Substitutions in a minibinder against YhcF

The target was YhcF, a GntR-family DNA-binding transcriptional regulator from Bacillales.

Target sequence: MGIDFKPDKPIYQQIMDLISSEIIRGKRCPGDRLTSVRDYAVEIGVNANTIQRVYQELERIGIVESRRGQGTFITENHNRLHQLREEMKQQYIQSFVSDMQSLGFSLREMIEGIHQYTKKGDDDDQA

Starting binder sequence: MKLTEEDKEWLIADAENLIRNFKSPNLKTMGRVLLSYAKNDGKLSPKNRKYVKRNEDAIKRFLGI

All structures, and all judgments of whether binding rose, fell or held, were computed rather than measured.

Round 1. Mutant F62Y had greatly diminished predicted binding. In helix 3 of the binder, Phe62 had rested against the target's Pro7 and Ile11, but with tyrosine no reliable complex was modelled. The added hydroxyl probably suited that nonpolar patch poorly. The starting design remained the incumbent, the best design so far.

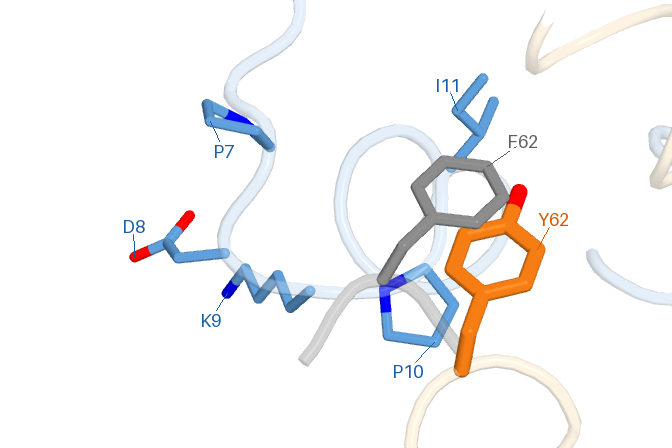
F62Y near target residues Pro7 to Ile11, with the old side chain gray, the new one orange and the target's residues blue. Each close-up shows one of several predicted models, with close polar atoms joined by dashes; the text goes by what most predictions agree on, which may be fewer bonds.

Round 2. Applied to the incumbent, D14T strongly disfavored predicted binding. Asp14, in binder helix 1, had only grazed the target's Arg53, yet the variant could not be placed with confidence. So slight a contact explained little, although the lost negative charge may have mattered.

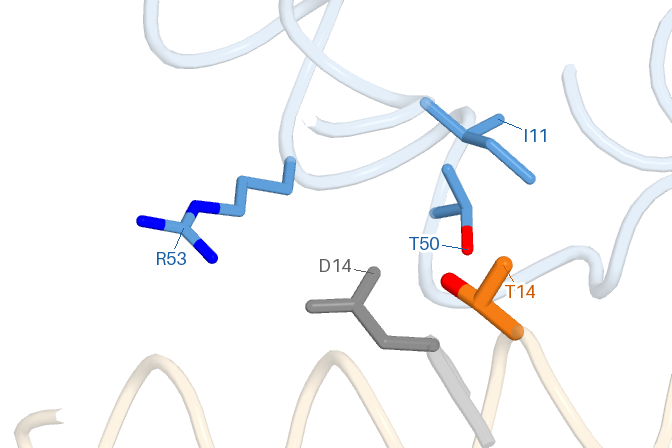
D14T beside the target's Ile11, Thr50 and Arg53.

Round 3. The binder was modified through L27M and F62L, and its predicted affinity fell. Leu27 in helix 2 and Phe62 had both leaned on the target's Pro7, and the variant's binding mode was uncertain. Both replacements were hydrophobic, suggesting that shape mattered too, but neither could be blamed individually.

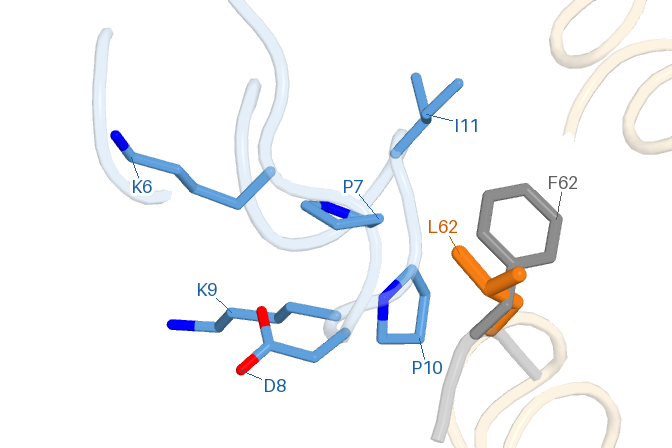
F62L with target residues Lys6 to Ile11.

Round 4. In the mutant carrying F22W and R61L, modelled binding was sharply diminished. The binder's loop residue Phe22 had covered the target's Phe5, Lys6 and Pro7, while Arg61 in helix 3 lay against the target's Asp8. No dependable pose emerged. Tryptophan may have been too bulky, though its effect was not isolated.

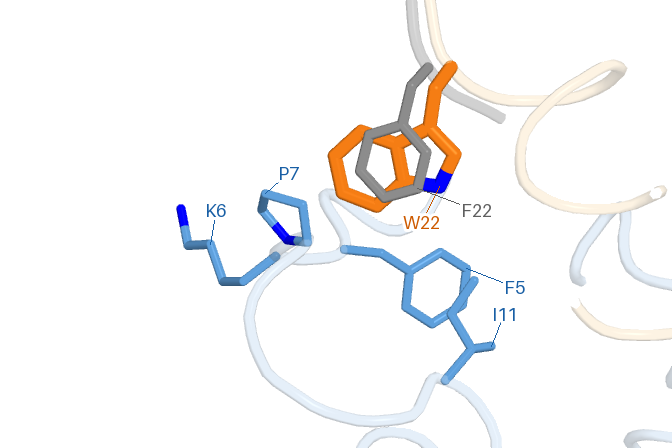
F22W laid onto the earlier design's pose, by the target's Phe5, Lys6, Pro7 and Ile11.

Round 5. Introduced into the incumbent, A13V was predicted to disfavor binding heavily. Ala13 in helix 1 had set its methyl group against the target's Asn47, and valine left the complex poorly defined. A branched side chain probably needed more room than this close approach allowed.

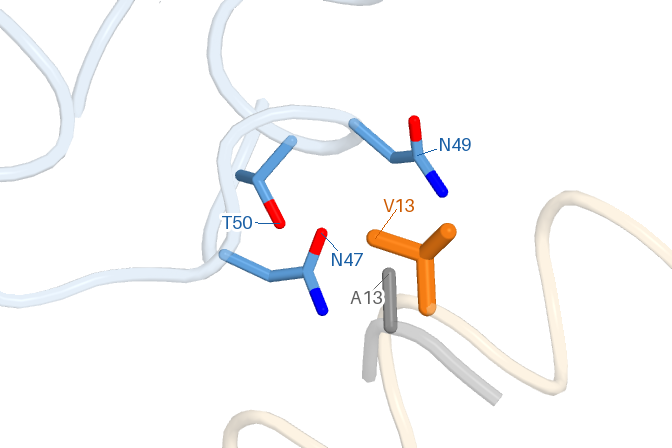
A13V near the target's Asn47, Asn49 and Thr50.

Round 6. With N17W, the binder's computed affinity fell steeply. Asn17 in helix 1 had hydrogen-bonded to the target's Thr50 and Asn47 backbone while touching Ile11 and Val46. The variant had no convincing placement, plausibly because a large indole could not reproduce the bonds of a compact amide.

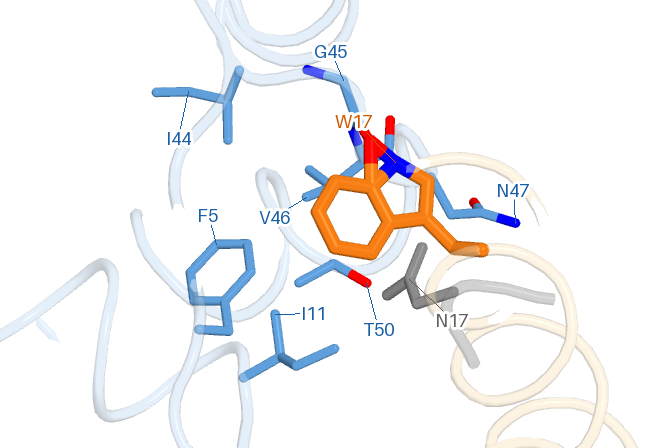
N17W among target residues including Ile11, Val46, Asn47 and Thr50.

Round 7. Mutant R20L had roughly preserved predicted binding. Arg20 in helix 1 had contacted the target's Gly45 and Val46 and hydrogen-bonded to the Gly45 backbone, whereas leucine made no lasting contact. Those interactions apparently added little, perhaps because ordering a flexible arginine offset their benefit. The incumbent kept Arg20.

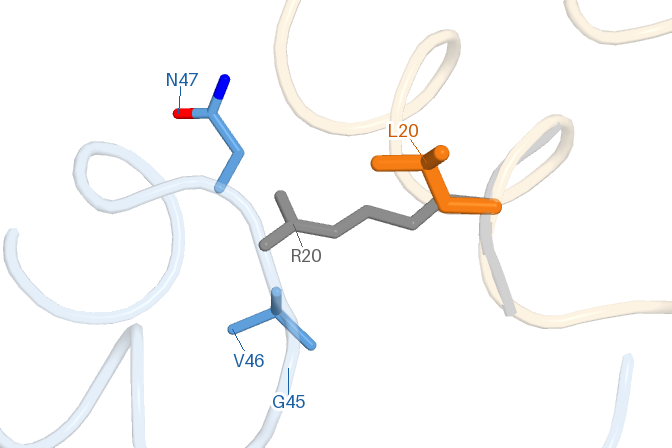
R20L beside the target's Gly45, Val46 and Asn47.

Round 8. Applied together, N17M and R61H strongly disfavored modelled binding, and no trustworthy pose remained. Methionine could not replace the hydrogen bonds from binder Asn17 to the target's Asn47 and Thr50, and histidine offered less positive charge beside the target's Asp8. The first loss echoed round 6, but the two effects were not separated.

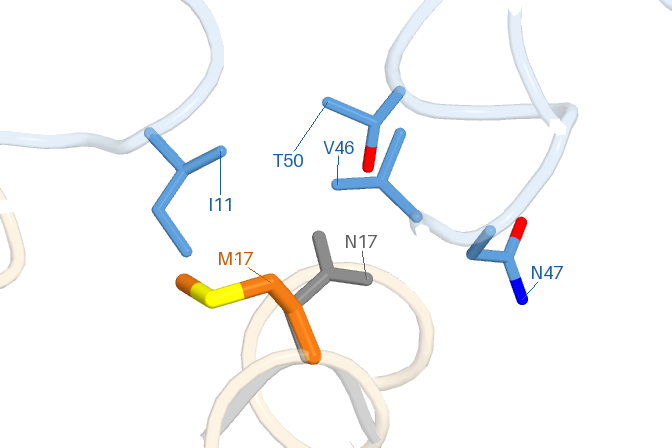
N17M laid onto the earlier design's pose, with the target's Ile11, Val46, Asn47 and Thr50.

Round 9. The binder was altered through F62K, and its expected affinity dropped sharply. The aromatic ring that had met the target's Pro7 and Ile11 became a flexible, charged chain, and the complex was no longer confidently modelled. As with tyrosine, burying a polar group there was probably costly.

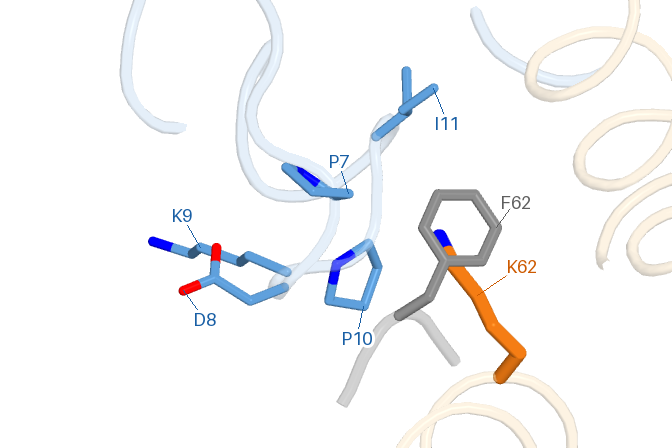
F62K superimposed on the earlier design's pose, near target residues Pro7 to Ile11.

Round 10. Mutant L27P showed severely diminished predicted binding. Binder Leu27 had nestled against the target's Pro7, and the variant found no clear binding position. Proline has less reach and lacks the backbone hydrogen a helix uses, so it may have both removed the contact and distorted helix 2.

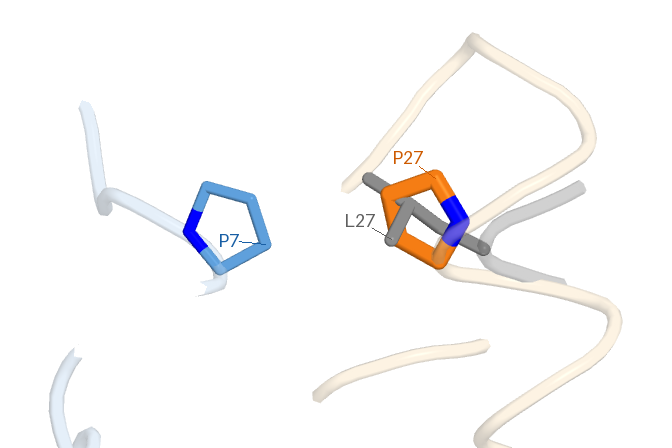
L27P next to the target's Pro7.

Round 11. Applied to the incumbent, E16D favored predicted binding. Glu16 in helix 1 had hydrogen-bonded to the target's Asn47; aspartate kept that bond and also packed against the residue. Binder Phe22 gained contact with the target's Ile11. Shortening the side chain by one methylene may have let the binder sit more snugly. This variant became the incumbent.

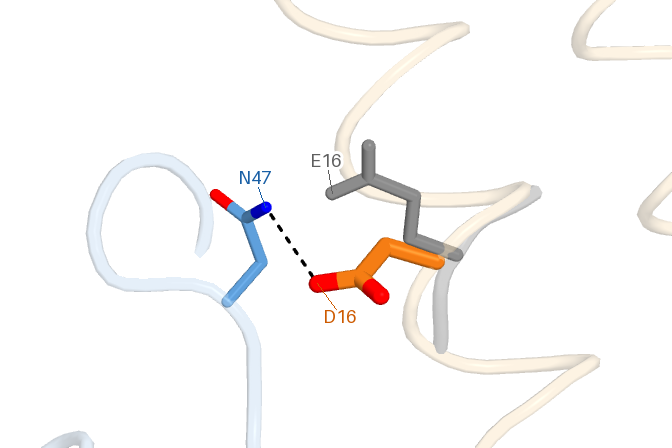
E16D next to the target's Asn47.

Round 12. With W10D, the binder's modelled affinity fell a long way. Trp10 in helix 1 had lain against the target's Asn49 and Arg53, and aspartate gave no reliable pose. Although an acid can pair with arginine, this site seemed to need the broad surface of the ring.

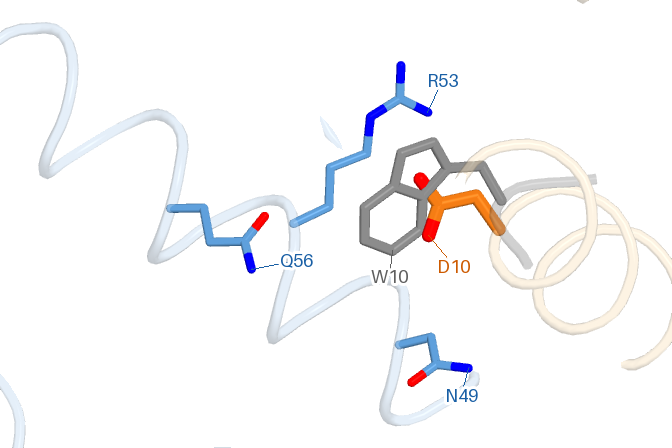
W10D laid onto the earlier design's pose, by the target's Asn49, Arg53 and Gln56.

Round 13. Mutant F62M had diminished computed binding. Methionine still met the target's Pro7, but touched Asp8 and Lys9 instead of Ile11. The penalty was milder than those for tyrosine or lysine, suggesting that a nonpolar chain was a partial substitute, while phenylalanine better spanned Pro7 and Ile11.

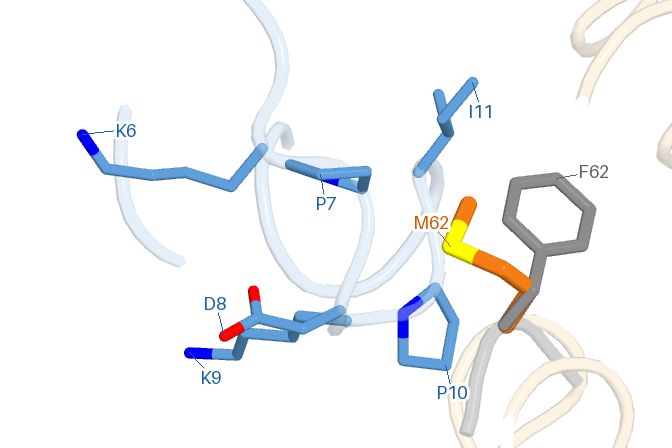
F62M with target residues Lys6 to Ile11.

Round 14. Introduced together, N21I and R61A were predicted to favor binding. In helix 1, Ile21 kept the contact with the target's Phe5 but gave up asparagine's hydrogen bond to the Gly45 backbone. Ala61 still touched the target's Asp8. Binder Asn17 lost contact with target Ile11, and binder Arg20 lost its packing and backbone hydrogen bond with target Val46. Isoleucine may have been a better nonpolar partner for Phe5, but neither substitution was tested alone. Both joined E16D in the incumbent.

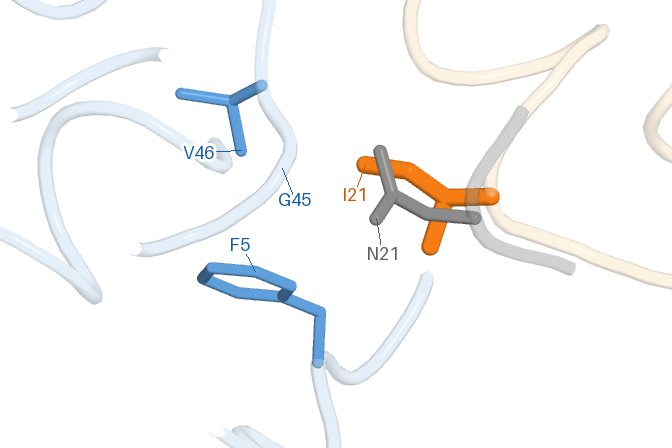
N21I near the target's Phe5, Gly45 and Val46.

Round 15. The binder was modified through A13L and D16N, and its predicted affinity plunged. Ala13 had touched the target's Asn47 and Asp16 had hydrogen-bonded to it; the variant could not be positioned reliably. Crowding by leucine would agree with round 5, although neutralizing Asp16 may also have contributed.

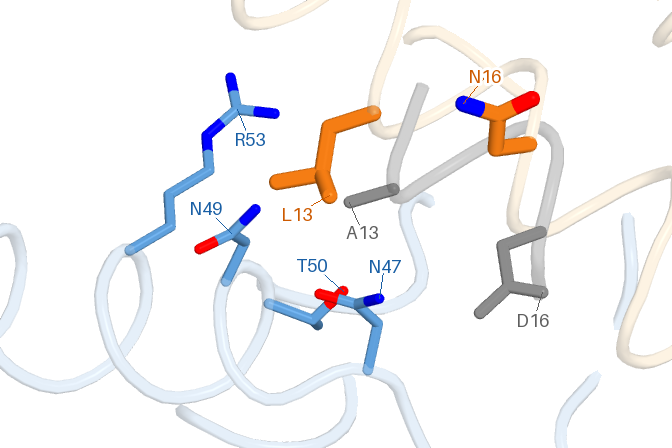
A13L and D16N with the target's Asn47, Asn49, Thr50 and Arg53.

Round 16. For mutant G64L, expected binding was greatly diminished. Gly64, in the binder's terminal loop, had only brushed the target's Pro10, whereas leucine packed against it. The added contact did not explain the loss. Possibly the loop needed a backbone conformation that glycine adopts more easily.

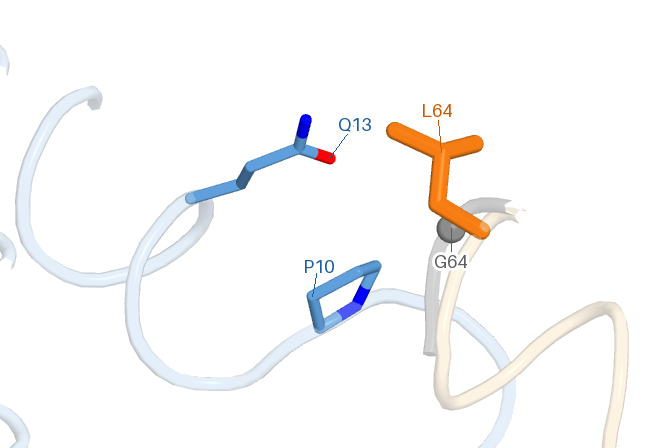
G64L beside the target's Pro10 and Gln13.

Round 17. Applied to the incumbent, F22Y was about neutral for predicted binding. Tyrosine retained contact with the target's Phe5 and Pro7 and hydrogen-bonded to the Phe5 backbone, but let go of Lys6 and Ile11. Binder Asn17 regained target Ile11, while binder Ile21 lost target Phe5. Gains and losses seemed to cancel, and Phe22 stayed.

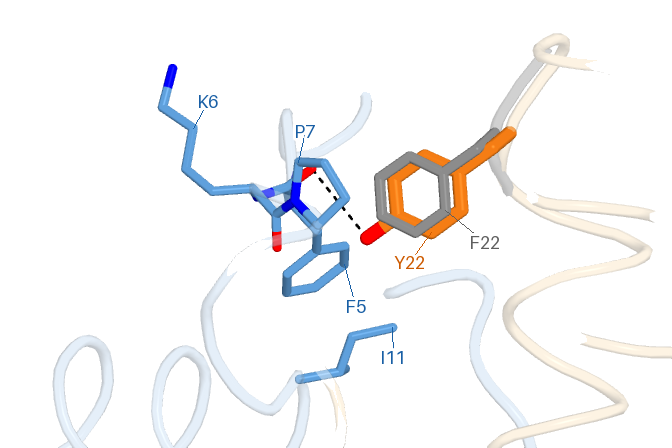
F22Y with the target's Phe5, Lys6, Pro7 and Ile11.

Round 18. With F62Y and L63F in helix 3, computed affinity fell steeply. Residue 62 shifted from the target's Pro7 and Ile11 to Lys9 and Pro10, while residue 63 still scarcely reached Pro10. Binder Ala61 left target Asp8. Elsewhere, the target's Asn49 gained a hydrogen bond from binder Glu9 and contact with Ala13, and binder Asp14 formed a salt bridge with target Arg53. These additions apparently could not replace the original packing, consistent with round 1, though L63F may have shared the blame.

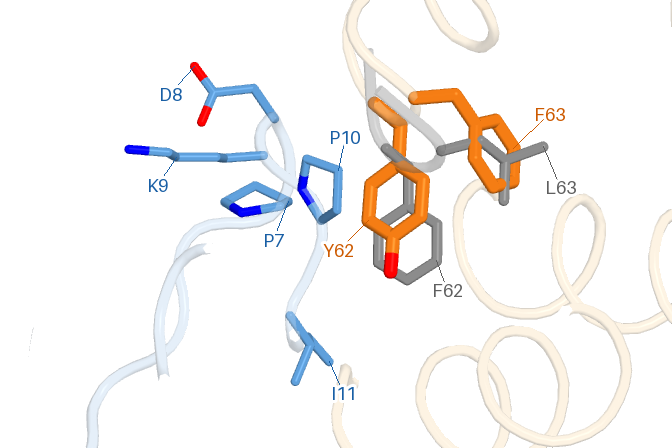
F62Y and L63F near target residues Pro7 to Ile11.

Round 19. The mutant carrying I21T and A61E had diminished predicted binding. Thr21 traded contact with the target's Phe5 for a hydrogen bond to the Gly45 backbone, and binder Asn17 regained target Ile11. Glu61 still touched the target's Asp8, bringing like charges together. Lost nonpolar packing, repulsion or both could have been responsible.

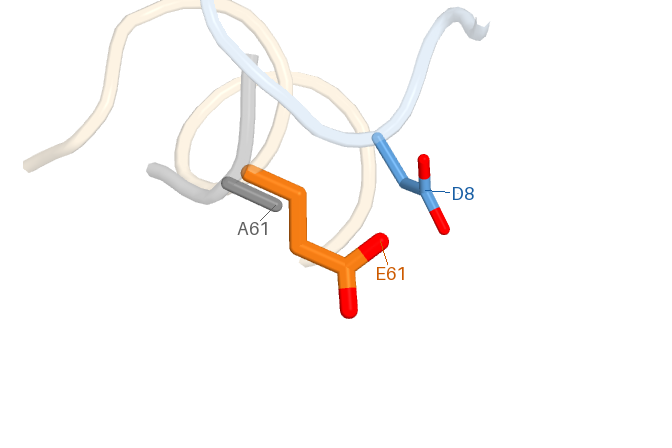
A61E next to the target's Asp8.

The best design overall was the incumbent from round 14, carrying E16D, N21I and R61A. It was predicted to bind far better than the start, with a confidently modelled interface.

Final binder sequence: MKLTEEDKEWLIADADNLIRIFKSPNLKTMGRVLLSYAKNDGKLSPKNRKYVKRNEDAIKAFLGI

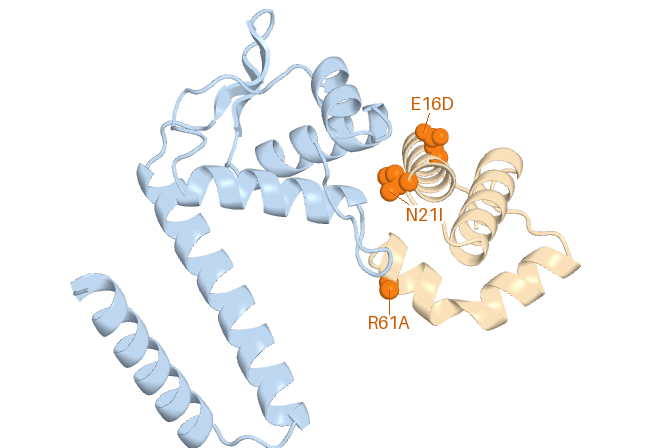
The whole final complex, with the target pale blue, the binder pale orange and the side chains that differ from the start as orange spheres.

At the target's Phe5, Pro7 and Ile11, the predictions favored well-fitted nonpolar side chains. Binder Phe62 spanned Pro7 and Ile11, and every variant that replaced it fared worse. Phe22 reached all three, with tyrosine a tolerated alternative, and Leu27 added packing on Pro7. Ile21 against Phe5 and a small, neutral Ala61 beside the target's Asp8 were favored as a pair.

Around the target's Asn47 and Thr50, the predictions favored compact residues on binder helix 1: Ala13 for a close approach, and Asp16 and Asn17 for hydrogen bonds. They also favored keeping the broad Trp10 against the target's Arg53, and keeping Asp14 and Gly64 despite their slight contacts, whereas Arg20 was replaceable. They argued against polar groups at binder position 62, extra bulk at 13 or 17, aspartate at 10, proline at 27 and, less certainly, tryptophan at 22 or an acid at 61.